Client: A phenylalanine on a helix of the Clostridium sporulation protein YyaC lies in the middle of the site covered by my 64-residue minibinder.

The target is: MTIRKLDENSAEVLAEICINPKRKIFLCIGTPEHVWDSYGPMVGSLLAEKDILCFGTMNDRVDSYNVESIEEKIRNEYKDALIIAIDSAVTRSEAKTGKLAIIRDGVKPGEAFTKNLRKVGDYSILFGVNSEDINNKLIALPFSAALETYNVIITSMFS

The starting binder is: MKEIEELLDIFEKFVEDKDNEDYEDAKEYYKLLKEQSKDVNSEEKQKQFVAIIKIIMEFFGIKV

In silico complex, binder last:
Amino acid sequence: MTIRKLDENSAEVLAEICINPKRKIFLCIGTPEHVWDSYGPMVGSLLAEKDILCFGTMNDRVDSYNVESIEEKIRNEYKDALIIAIDSAVTRSEAKTGKLAIIRDGVKPGEAFTKNLRKVGDYSILFGVNSEDINNKLIALPFSAALETYNVIITSMFS
Amino acid sequence: MKEIEELLDIFEKFVEDKDNEDYEDAKEYYKLLKEQSKDVNSEEKQKQFVAIIKIIMEFFGIKV
């Protein structure tokens, strides 16, 4: 299954991010032990290869246990931070499955593992993962989604 | 596709090693890499997918 182009709402939010003068910092959330939760860390690893400031890679994860402290560290060190959270979102909607959404809000990461986490990030990029795919191992294409997200970031924010 | 096939052959040997404690995780990654490699049809996409495979192989400690 191939990731479709951004919808009109996501394109509008992306444009808003691009004109913002703040420093774009990526908070890539996921636990690479499970391939369906590798989307965020893969984006982070791709960005890190280009020396783009990000937190969360395949070898240095950001997960529900450390994400709040990492966001606090970022805001303390970078007063001009615009934090873009990158995460997977479990959905039962076929319309959202395998889709990227760019949202004018943060994300609550990993609710299944810890309670009462606050939202993190100023904006978020979400990859929709269908709950039936996880149980049946019919996982939407996380590596293709990671490449598409990486390419959107590079071409829109850093070219 | 030759470089992708060569890397995936190395990865396959790693997932067939039953003494490796990461065996089940690596097997799921390998299956999805194999499946997604079928959609890689341009030189640019091939370079990007090679980067993904290498990132994953590094995660599992597989030398290339």

Consultant: That is target F143, surrounded by binder Y29, L32, L33 and Q36 from helix 2, and I52 and I56 from helix 3. All structures and outcomes here come from computation, not experiment.

Client: What does the binder variant Q36V/I55F do?

Consultant: It ranks far lower, with no reliable pose. Q36 originally hydrogen-bonds to the backbone of target F143 and S144, which valine's side chain cannot do. Phenylalanine may also crowd I55's seat on helix 3, against target M42, S45, L46, E49 and M58. Either swap could be responsible.

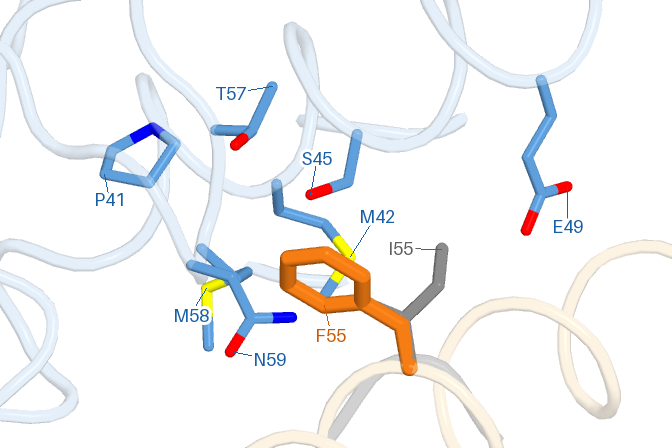
I55F laid onto the earlier pose near target M42, S45, E49 and M58, with the old side chain gray, the new one orange and target residues blue. In every panel, a dashed line is a polar contact in that particular model; a bond that most other predictions lack is treated as absent in the text.

Client: And Y29W?

Consultant: It is predicted to be very damaging, leaving the docking uncertain. Y29 hydrogen-bonds to the backbone of target P32 and nestles against V35, S38, M58 and F143. Tryptophan is larger and lacks the hydroxyl, so it probably cannot reproduce that fit.

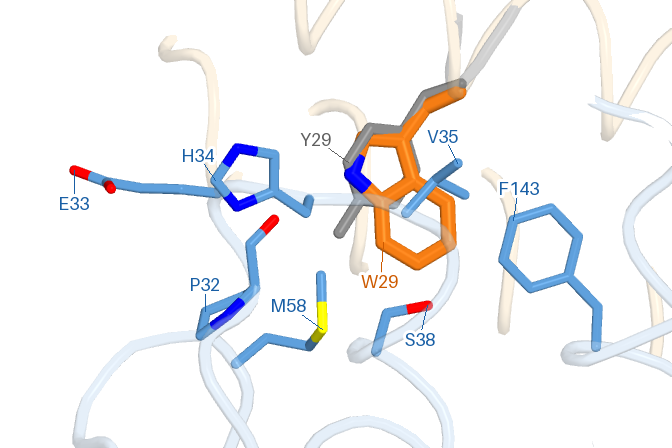
Y29W laid onto the earlier pose beside target P32, V35, S38 and F143.

Client: How about Y29L/I52L?

Consultant: The pair is far inferior by the score, and no convincing complex emerges. Leucine at 29 gives up both ring and hydroxyl, while the other swap reshapes a side chain touching target M42, F143 and L147. This variant cannot separate the two.

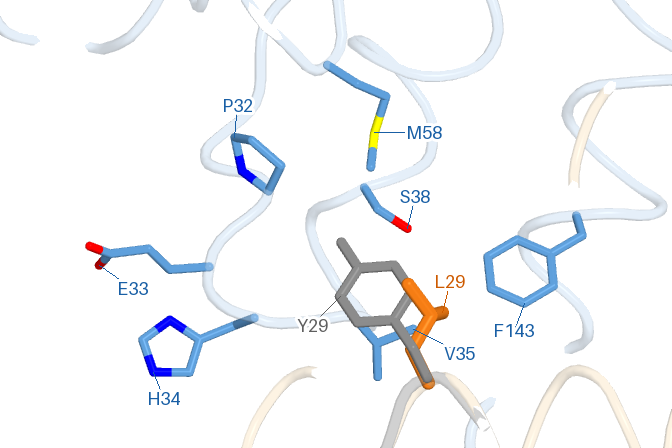
Y29L laid onto the earlier pose near target P32, V35 and M58.

Client: What about Q36N?

Consultant: It ranks much lower. The pose shifts, and asparagine keeps no steady contact where glutamine reached target L141, F143 and S144. The amide is the same but the chain is one carbon shorter, so reach seems to matter.

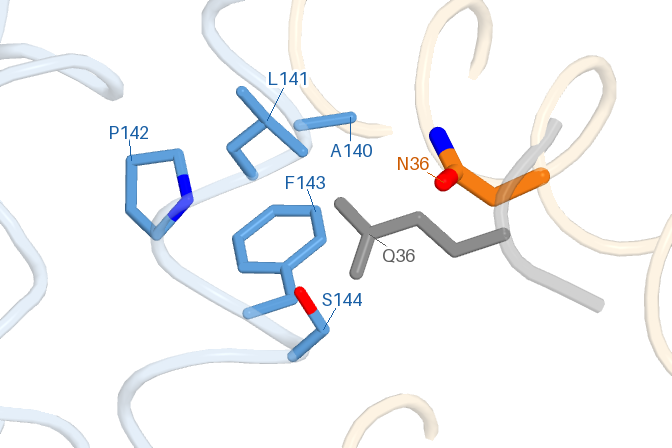
Q36N beside target L141, F143 and S144.

Client: And F59V, on helix 3?

Consultant: It is predicted to be harmful. F59 spans target loop residues P32 and M58, whereas valine reaches only M58. Binder I52 gains target L46, but that apparently does not make up for the ring.

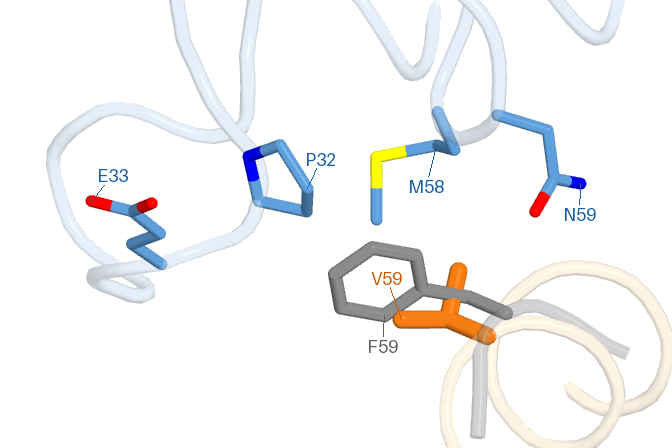
F59V near target P32 and M58.

Client: What happens with E28Y/L33F?

Consultant: This variant is predicted to be strongly deleterious and has no dependable pose. Both swaps put rings on helix 2, where E28 only grazes target V35 and L33 rests against F143. Crowding is plausible, though neither swap is isolated.

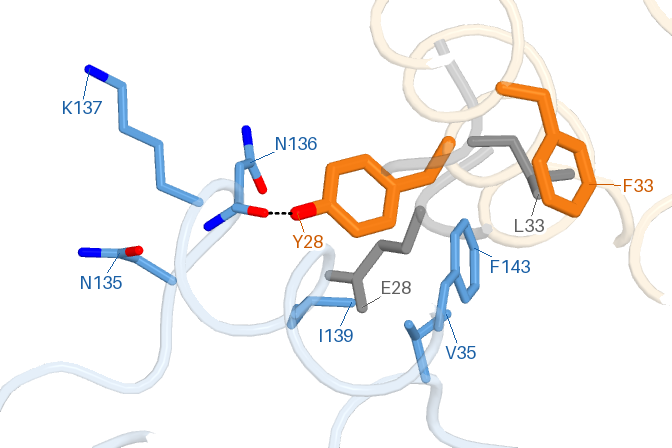
E28Y/L33F with target V35, N136, I139 and F143.

Client: And L33F/E58H?

Consultant: It ranks far below the incumbent, again without a trustworthy complex. Binder E58, on helix 3, merely brushes target N59. With L33F common to both variants, I suspect a ring fits poorly against target F143, although the partner swaps could contribute.

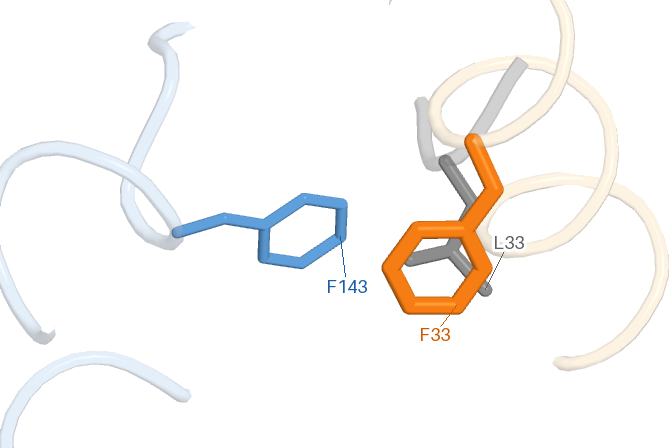
L33F next to target F143.

Client: How does L32V/I52R fare?

Consultant: It is predicted to be very harmful, and the binder finds no clear placement. Valine shortens a side chain touching target V35, I139 and F143. Arginine brings a charge to the greasy M42, F143 and L147 patch, which seems the likelier problem.

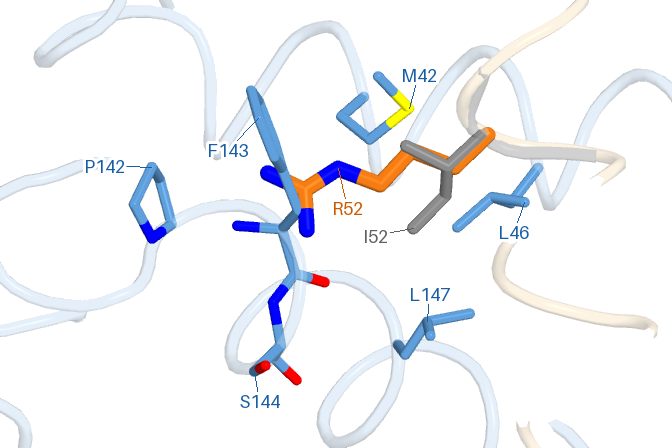
I52R laid onto the earlier pose among target M42, F143 and L147.

Client: What about F49Q/I55T?

Consultant: By the score it is much inferior. The pose moves, and Q49 has no steady contact where F49, on helix 3, skimmed target L147. T55 keeps M42 and M58 but loses S45, L46 and E49. Both swaps remove hydrophobic surface, so either may matter.

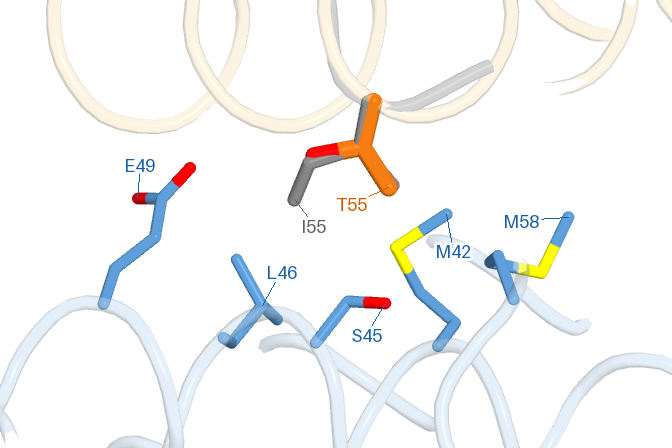
I55T near target M42, S45, L46, E49 and M58.

Client: And Q36I/I52R?

Consultant: The combination is predicted to be highly damaging, with no credible pose. It removes the amide that bonds to the target backbone and again puts a charge among nonpolar residues. Either might suffice.

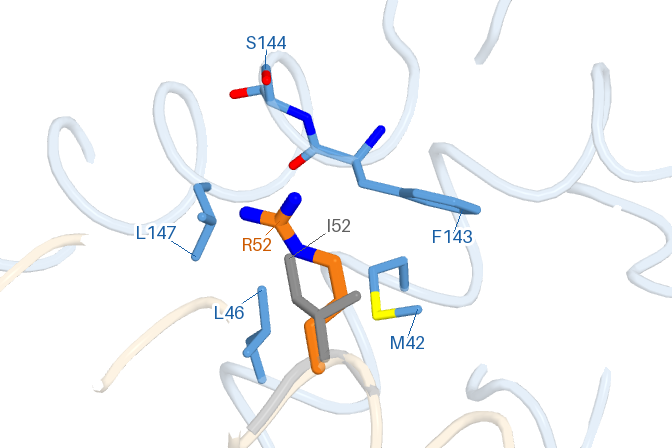
I52R laid onto the earlier pose near target M42, L46, F143 and L147.

Client: What of Y29L/F59Y?

Consultant: It ranks far lower, and its docking is unresolved. Both positions meet target P32 and M58. One loses its hydrogen bond, and the other gains a hydroxyl that may lack a partner. Their shares are unknown.

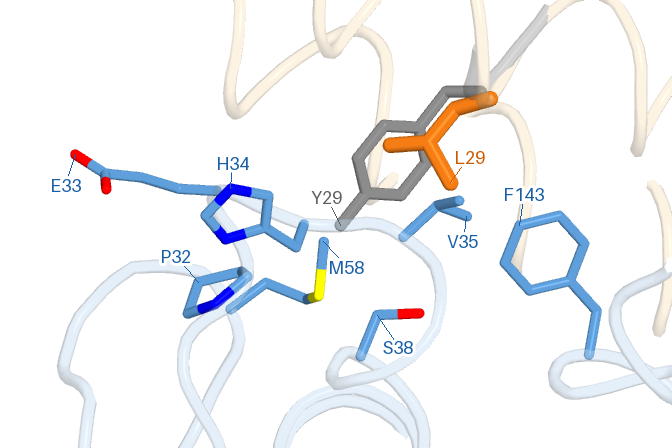
Y29L laid onto the earlier pose beside target P32, S38, M58 and F143.

Client: And I52L alone?

Consultant: It is predicted to be beneficial and becomes the incumbent. Leucine touches the same target M42, F143 and L147. Binder L32 trades target I139 for L141, and I55 loses M42. These contacts don't explain the gain, though branching farther from the backbone may suit the patch, and leucine favors helices. The result also points to Y29L as the trouble in Y29L/I52L.

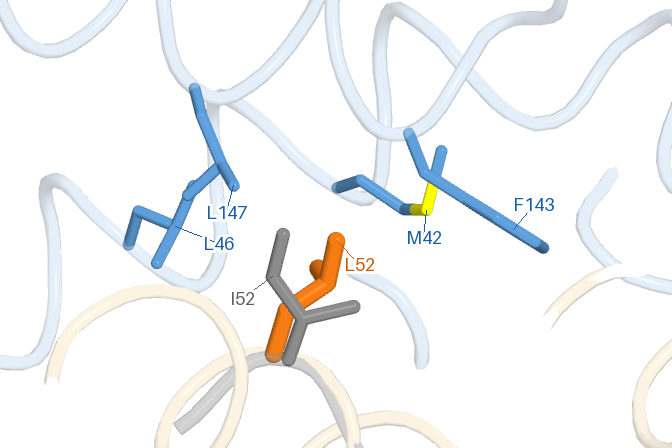
I52L among target M42, L46, F143 and L147.

Client: With I52L kept, what does L33M/Q48W do?

Consultant: It is far inferior by the score. M33 still touches target F143. On helix 3, Q48 lay against L147 and hydrogen-bonded to N151, while tryptophan touches Y150 and N151 without that bond. Binder L32 also loses target L141, and I56 loses M42. The missing bond may matter, but neither swap is isolated.

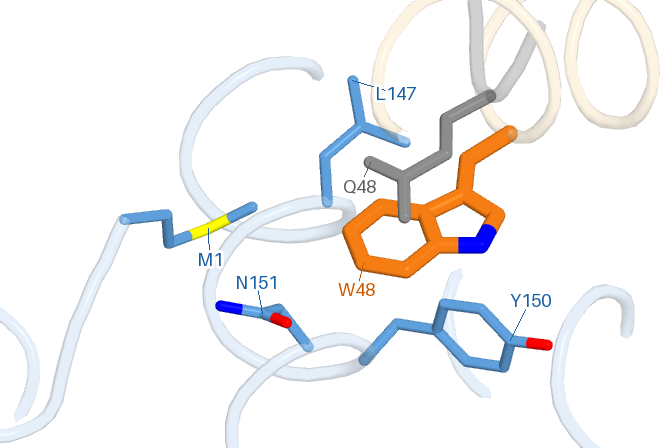
Q48W near target L147, Y150 and N151.

Client: How about E28K/L32A?

Consultant: This pair is predicted to be advantageous and joins I52L in the incumbent. Position 28 moves from target V35 to N136. Alanine keeps F143 but gives up V35 and L141, and binder E35 now reaches L141. A smaller side chain may let helix 2 settle differently, or lysine may suit the polar loop. The credit belongs to the pair.

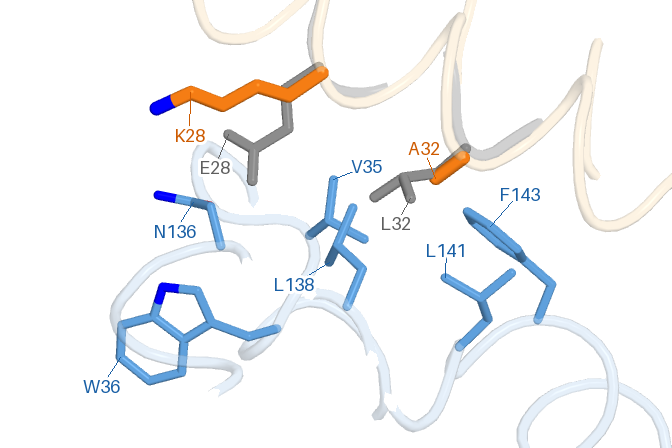
E28K/L32A with target V35, N136, L141 and F143.

Client: And Q48D on that background?

Consultant: It ranks lower. Aspartate touches target Y150 but loses L147 and the N151 hydrogen bond, perhaps because it is shorter and cannot donate one. Binder Y29 gains target M58, but K28 loses N136, and E35 and Q36 lose L141.

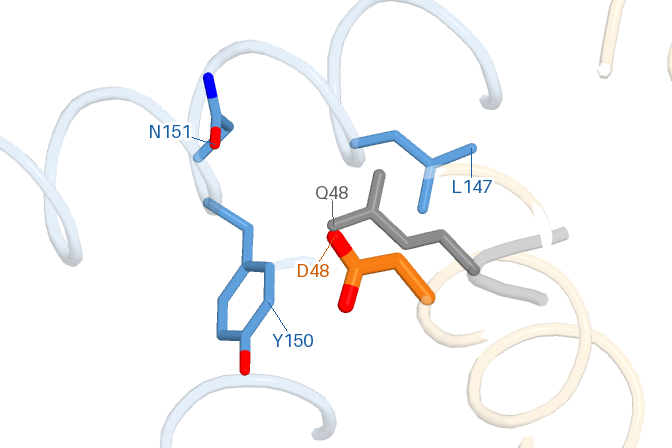
Q48D beside target L147, Y150 and N151.

Client: What about L33A?

Consultant: It is predicted to be deleterious. Alanine still touches target F143, though presumably covering less of it. Binder Y29 gains target M58, and Q48 slips from L147 to Y150.

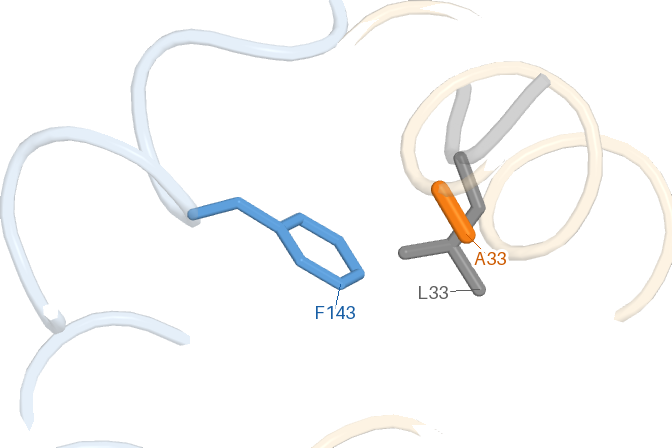
L33A next to target F143.

Client: Which design comes out best overall?

Consultant: The one carrying E28K/L32A/I52L, which ranks above the start and has a confidently predicted interface: MKEIEELLDIFEKFVEDKDNEDYEDAKKYYKALKEQSKDVNSEEKQKQFVALIKIIMEFFGIKV

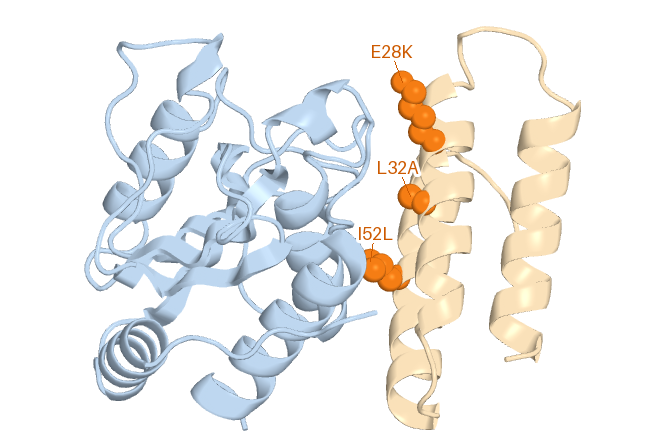
The final complex, with the target pale blue, the binder pale orange and the side chains changed from the start as orange spheres.

Client: So what does this target want from a binder?

Consultant: The predictions favor a closely fitted nonpolar surface over target M42, F143 and L147, with leucine at binder 33 and 52. I56 also lies there but is untested. Alanine at 32 works alongside lysine at 28. Toward target P32 and M58, they favor Y29 with its backbone hydrogen bond, the ring of F59 and, less certainly, I55.

Glutamine is preferred at 48, bonding to target N151, and at 36, although Q36's starting hydrogen bonds are not seen in the final model. The predictions argue against replacing Y29 or shortening 33, 36, 48 or 59. On evidence from paired swaps only, they also discourage a charge at 52 and rings at 33, 48 or 55.